Scientist: The target is the Bacteroidota biopolymer transporter ExbD, possibly just one domain of it: MTILLGKNEQAAYYMGEMEKAMLQVCNLSELEKRVAESKLAVARAHANRPEKFMIVIIKPTKAATYKDFIDVIDEMKIADVKSYAIDDENISAKESAFMSAKGL

The starting design is an 81-residue minibinder: NLIPATEEQSREAARAAIEEYVRENGYGEGESFEEYADRHGLELWRAFKAELRRRGYREQSFAFRVFREVVDEMIEAARQQ

Here is the predicted structure of the unmutated complex.
Amino acid sequence: MTILLGKNEQAAYYMGEMEKAMLQVCNLSELEKRVAESKLAVARAHANRPEKFMIVIIKPTKAATYKDFIDVIDEMKIADVKSYAIDDENISAKESAFMSAKGL
Amino acid sequence: NLIPATEEQSREAARAAIEEYVRENGYGEGESFEEYADRHGLELWRAFKAELRRRGYREQSFAFRVFREVVDEMIEAARQQ
Repeated sequence: MTILLGKNEQAAYYMGEMEKAMLQVCNLSELEKRVAESKLAVARAHANRPEKFMIVIIKPTKAATYKDFIDVIDEMKIADVKSYAIDDENISAKESAFMSAKGL
Repeated sequence: NLIPATEEQSREAARAAIEEYVRENGYGEGESFEEYADRHGLELWRAFKAELRRRGYREQSFAFRVFREVVDEMIEAARQQ
């Protein structure tokens, strides 16, 4: 799962490879539910490999606030996400274009 | 060629990076450090990572926690002025 942090307490997210992704928008208040849903979907897809965990990549854009960023990091602990990474250096042209088009 | 930073080395790098960023960019008129950190905290985070690399350190898994602790300490210190 990749989460792009934007302005106004909004985020975009997608599952899987960026080239094939269908990006979706939610408020940060909804993000907890979206993370939990994705975690369950990954667990179901790997039911025969319980050691396989969802990996979350967090990409704060220039529009993101520090508060929203730390809230999302705290959410990873609340949702018991075992593996997450911060990537503020590799935001793709597709990701940037989507964020811009949605006013994020 | 990069070595793992200790938590102490990471804290020192974070303080140095934040102080340098503030010196180079300044504050807004009447802006508290807390307001500054809310607006620029991700820029401060990027400056911290650059300072780690400049000192020859590889970013560790605790790097964000250490950075957040330093920022919170600086906010608290500013409130007590």

Where do they meet?

Colleague: The target offers a hydrophobic patch of Pro60, Tyr66, Phe69, Ile70, Ile73 and Ile86, bordered by Lys62 and the acidic Asp74, Asp88 and Glu89. The binder faces it with its second and third helices. All structures and binding effects here are model predictions, so experiments might disagree. Each step is compared with the baseline, the best design so far.

Scientist: What do R46H, K49R and R68N do to the binder?

Colleague: Together they rank far lower. In the baseline, Arg46 on helix 2 forms a salt bridge with the target's Asp88, neighbouring Lys49 with Asp88 and Glu89, and Arg68 on helix 3 with Asp74. The variant has no reliable pose. Lost positive charge is a plausible cause, though the mutations can't be separated.

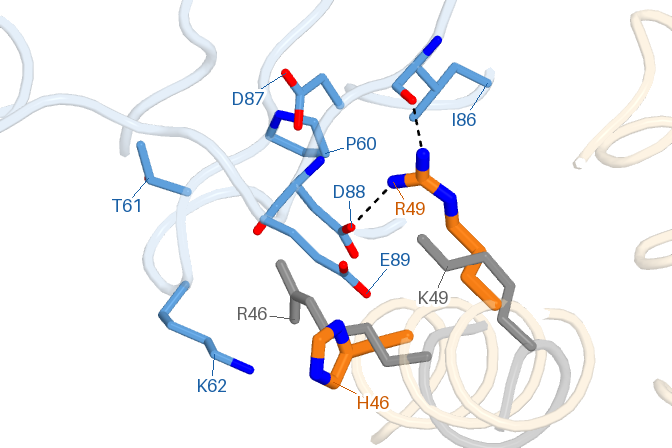
R46H and K49R near the target's Asp88 and Glu89, with old side chains gray, new ones orange and target residues blue. Throughout, dashed lines are the polar contacts of just the one model drawn; the text goes by what most predictions agree on, which may be fewer bonds.

Scientist: And R46E alone?

Colleague: It is predicted to destabilize the complex. The model cannot place this binder confidently, but swapping arginine for an acid beside the target's Asp88 presumably turns attraction into repulsion.

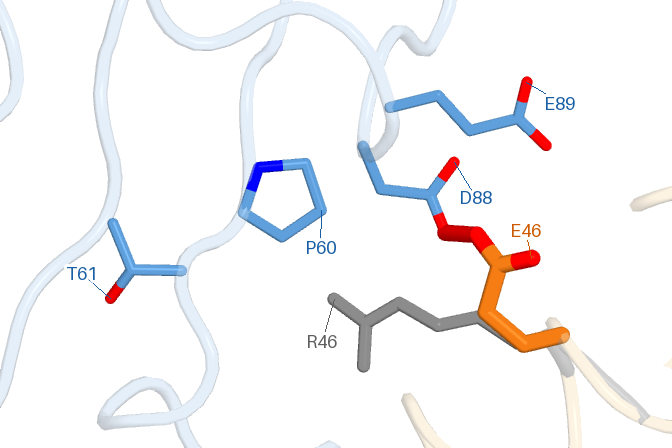
R46E with the target's Asp88 and Glu89.

Scientist: What about E59S, in a binder loop?

Colleague: It ranks about level, so Glu59 stays. Neither side chain holds a lasting contact with the target. Elsewhere, the binder's Leu42 gains packing against Thr65, while its Asp38 loses a backbone hydrogen bond with Tyr66.

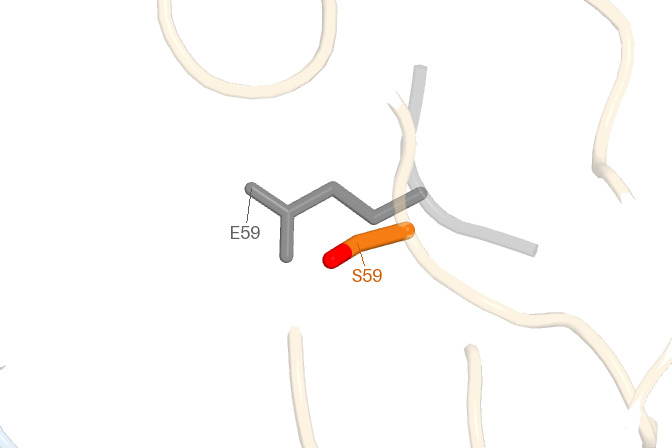
E59S, with no target residue near enough to draw.

Scientist: How do D38I, L42Q and R68V fare?

Colleague: They are far inferior by the score, and the pose becomes uncertain. On helix 2, Leu42 normally rests against the target's Pro60, Ala64 and Phe69, a nonpolar setting that may suit glutamine poorly. But Asp38 and Arg68 are replaced too, so the blame is unclear.

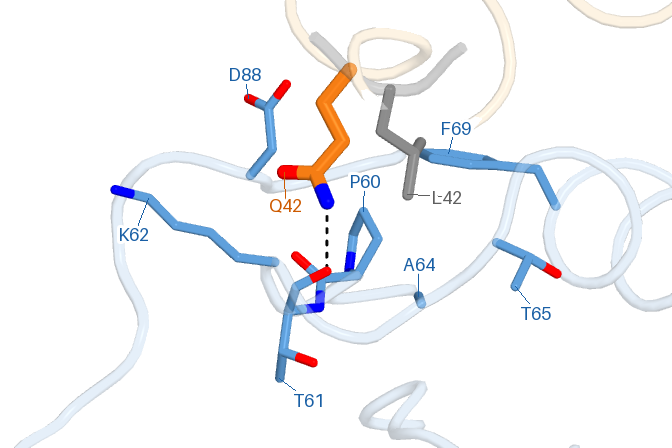
L42Q among the target's Pro60, Ala64 and Phe69.

Scientist: What does L42V do?

Colleague: It is predicted to stabilize the complex and becomes the baseline. Val42 keeps the target's Pro60 and Phe69, trading Ala64 for Thr61. The binder's Asp38 gains contact with Thr65 and a hydrogen bond to Tyr66's backbone, and its Glu43 reaches Lys62. The shorter side chain may let helix 2 settle closer.

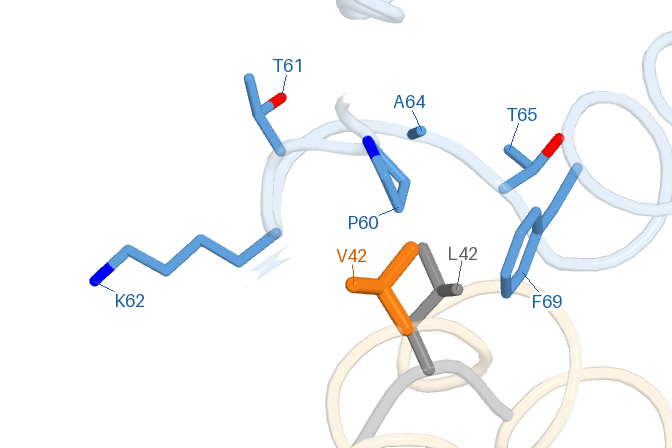
L42V with the target's Pro60, Thr61 and Phe69.

Scientist: And F64L, on helix 3?

Colleague: That ranks lower. The binder's Phe64 lies against Phe69, Ile73 and Ile86, whereas leucine touches Ile70 in place of Ile86. The binder's Trp45 also loses Ile86 and its hydrogen bond to Asp88, and Arg46 loses its bond to Asp88's backbone. An aromatic ring probably fills this patch better.

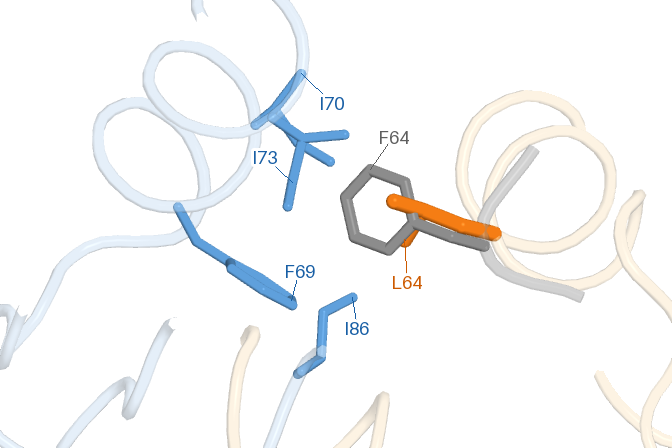
F64L facing the target's Phe69, Ile70, Ile73 and Ile86.

Scientist: What comes of A37V, E43D and R68M?

Colleague: The combination is inferior by the score. On helix 2, Val37 gains packing against the target's Tyr66, and Asp43 forms a salt bridge with Lys62. Met68 still covers Ile70 but gives up the Asp74 salt bridge and a backbone hydrogen bond to Tyr66. The binder's Asp72 also loses its bond to Tyr66. These losses apparently outweigh the gains.

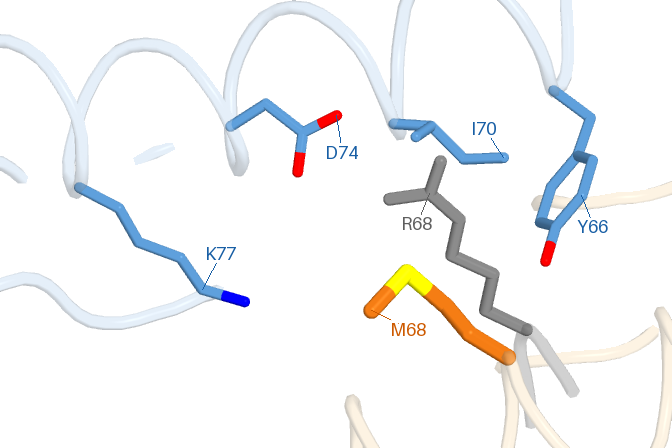
R68M near the target's Tyr66, Ile70 and Asp74.

Scientist: How about V71M with D72E, on helix 3?

Colleague: The pair ranks higher and is carried forward. Met71 meets the target's Tyr66, as valine does. Glu72 keeps the hydrogen bond to that tyrosine and adds packing, although Arg68's backbone bond to it disappears. Longer side chains may enclose the ring better, but either mutation could be responsible.

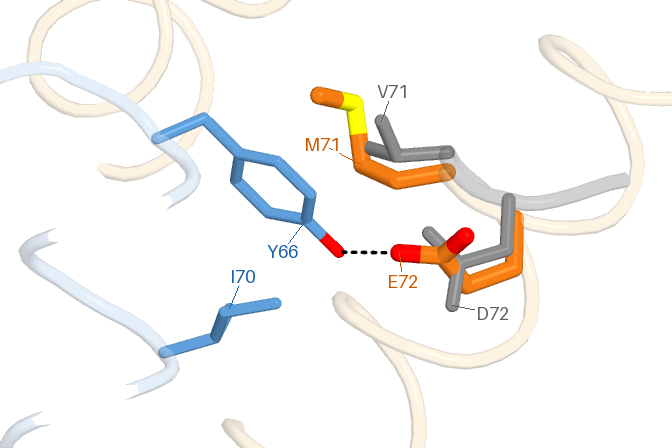
V71M and D72E with the target's Tyr66 and Ile70.

Scientist: What happens with R68H?

Colleague: It is predicted to destabilize the complex. Histidine retains the target's Ile70 but loses the Asp74 salt bridge, and the binder's Asp38 drops a hydrogen bond to Tyr66's backbone. This single mutation suggests that position 68 needs arginine's charge and reach as well as its packing.

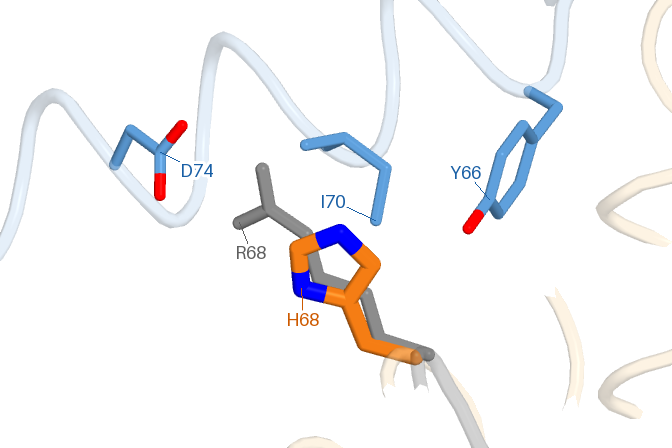
R68H with the target's Ile70 and Asp74.

Scientist: And D38R, G41D and E72Q?

Colleague: They rank far lower, with no trustworthy pose. Baseline Asp38 accepts hydrogen bonds from the target's backbone at Tyr66 and Lys67, a job ill suited to arginine's side chain. Gly41, on helix 2, just grazes Tyr66, so aspartate might crowd it. Gln72 could also alter the bond to Tyr66. All of this is inference.

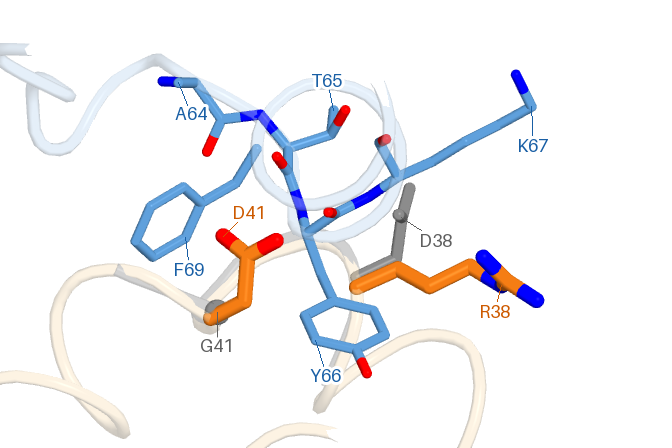
D38R and G41D near the target's Thr65, Tyr66 and Lys67, with the variant laid onto the earlier design's pose.

Scientist: What about D38E with V42A?

Colleague: That step is far inferior by the score. Glu38 keeps most of aspartate's contacts but loses the side-chain bond to the target's Tyr66 backbone. Ala42 only brushes Pro60, Thr61 and Phe69, where valine sits snugly against the first two. One side chain may be too long, the other too small.

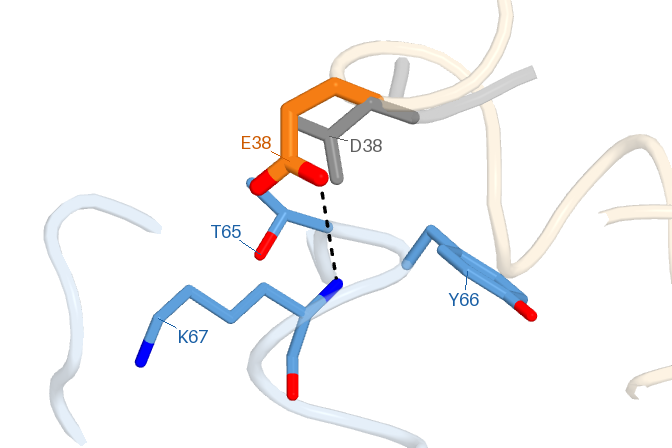
D38E beside the target's Thr65, Tyr66 and Lys67.

Scientist: How do R46Y, R53K and R68M turn out?

Colleague: They are predicted to destabilize the complex greatly, and no dependable pose emerges. The arginines paired with the target's Asp88 and Asp74 become neutral, which probably matters more than relieving the like-charge encounter between Arg46 and the target's Lys62. Arg53, on helix 2, pairs with Glu89, and lysine at least preserves its charge.

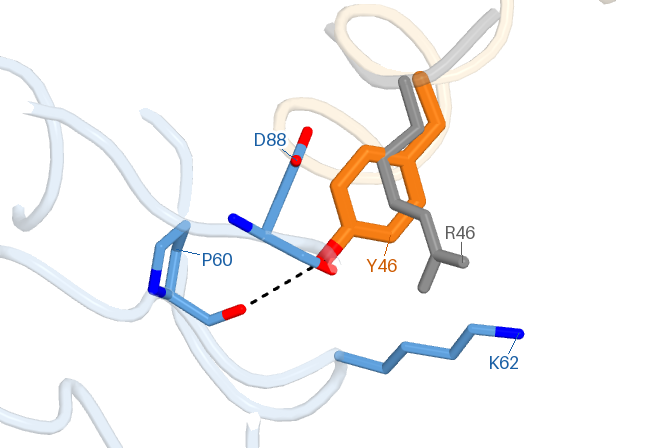
R46Y near the target's Pro60, Lys62 and Asp88.

Scientist: And E43D, R53Y and F64L?

Colleague: This set ranks far lower. Asp43 pairs with the target's Lys62, but Tyr53 abandons Glu89 and Leu64 loses Ile70. The binder's Trp45 also leaves Ile86, and Glu72 loses its hydrogen bond to Tyr66. F64L ranks lower by itself, and the missing salt bridge may add to the cost.

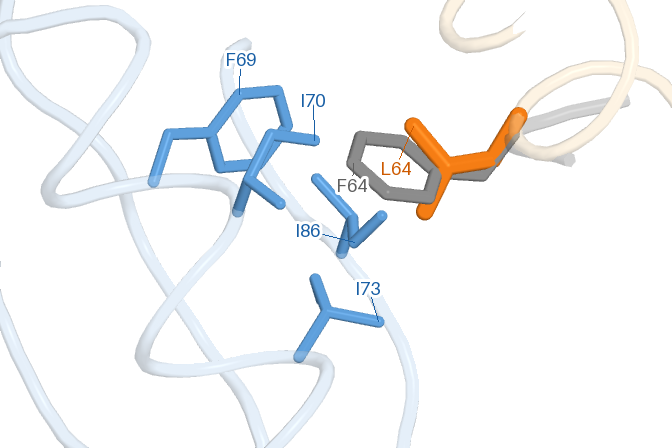
F64L against the target's Phe69, Ile70, Ile73 and Ile86.

Scientist: What do R39Y and V42F give?

Colleague: A design far inferior by the score. On helix 2, Arg39 only skims the target's Lys62 and Ala64, and tyrosine finds no stable partner. Phe42 reaches Pro60, Ala64, Tyr66 and Phe69, yet the binder's Glu43 loses Lys62, Trp45 loses Phe69, and Asp38 loses a bond to Tyr66's backbone. The bulky ring may wedge the helix away.

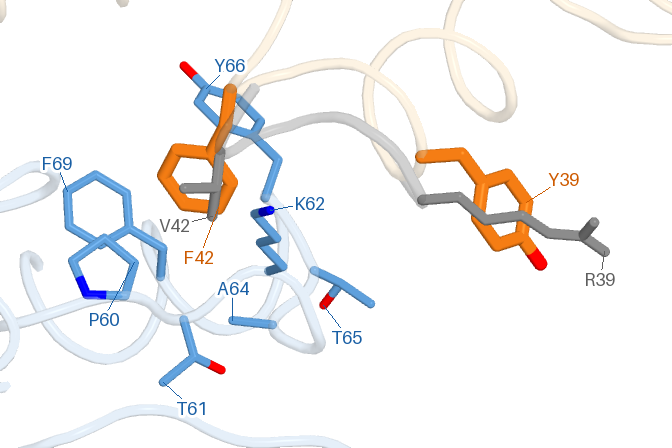
R39Y and V42F near the target's Pro60, Ala64, Tyr66 and Phe69.

Scientist: How does E43D do with M71I?

Colleague: It ranks lower. Asp43 again forms its salt bridge with the target's Lys62, and Ile71 still touches Tyr66, while the binder's Asp38 loses a bond to Tyr66's backbone. Those contacts don't clearly explain the drop.

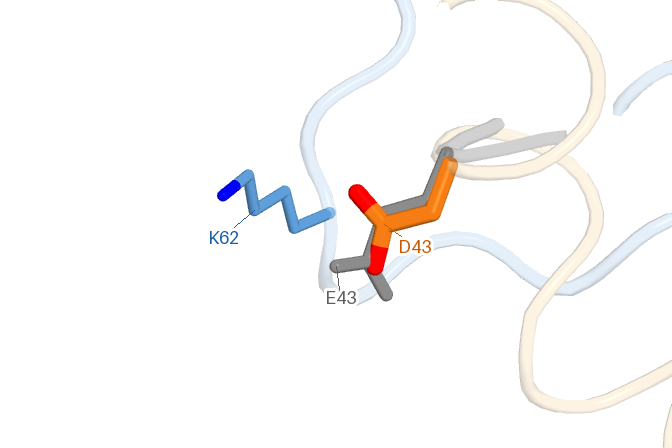
E43D with the target's Lys62.

Scientist: And D38N, E59P and F64Y?

Colleague: Together they are predicted to stabilize the complex, and all are kept. Asn38 preserves aspartate's hydrogen bonds to the target's Tyr66 and Lys67 backbone. Pro59 stays clear of the target, though it might stiffen its loop. Tyr64 holds Phe69, Ile73 and Ile86 but not Ile70, and the binder's Val42 gains Ala64. Such small shifts leave the source of the gain unclear.

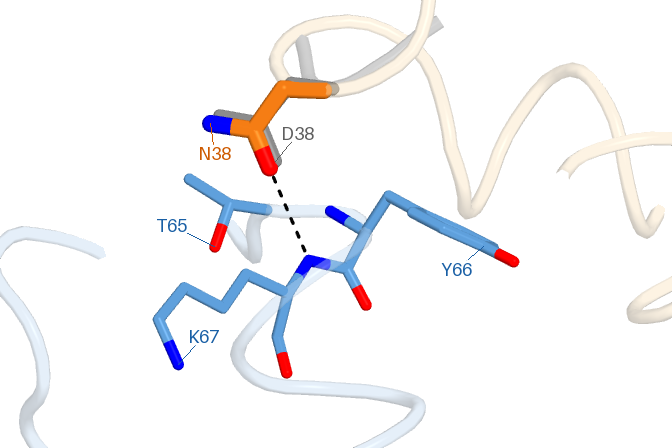
D38N with the target's Thr65, Tyr66 and Lys67.

Scientist: Which design is best overall?

Colleague: That last one, which ranks far higher than the start and has a confidently predicted interface. It carries D38N, L42V, E59P, F64Y, V71M and D72E: NLIPATEEQSREAARAAIEEYVRENGYGEGESFEEYANRHGVELWRAFKAELRRRGYRPQSFAYRVFREVMEEMIEAARQQ

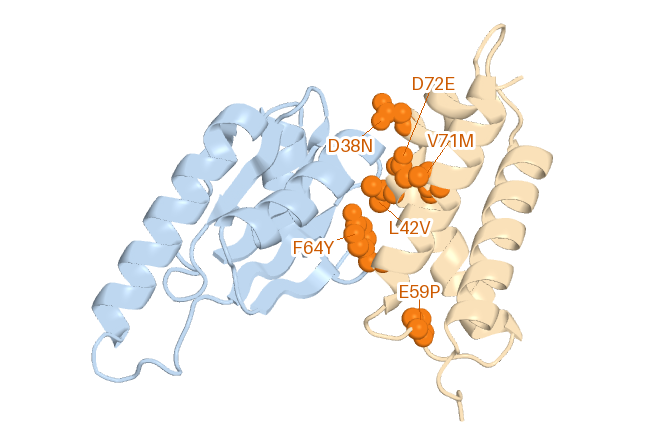
The final complex, with the target pale blue, the binder pale orange and side chains that differ from the start as orange spheres.

Scientist: So what does this target want from a binder?

Colleague: The predictions favor a hydrophobic centre edged with positive charge. Binder position 64 prefers an aromatic ring, which joins Trp45 against the target's Phe69 and Ile86. Position 42 suits a compact valine beside Pro60, and position 38 a short hydrogen-bond acceptor, asparagine or aspartate, facing the backbone of Tyr66 and Lys67. The binder's Phe67, Met71 and Glu72 surround Tyr66. Its Arg46, Lys49 and Arg53 meet Asp88 and Glu89, while Arg68 meets Asp74.

Single mutations argue against an acid at 46, leucine at 64 and histidine at 68. Combined ones suggest, less firmly, avoiding tiny, bulky or polar residues at 42, long side chains at 38, and neutral replacements for the basic residues. An added salt bridge to the target's Lys62 doesn't appear to make up for losses elsewhere.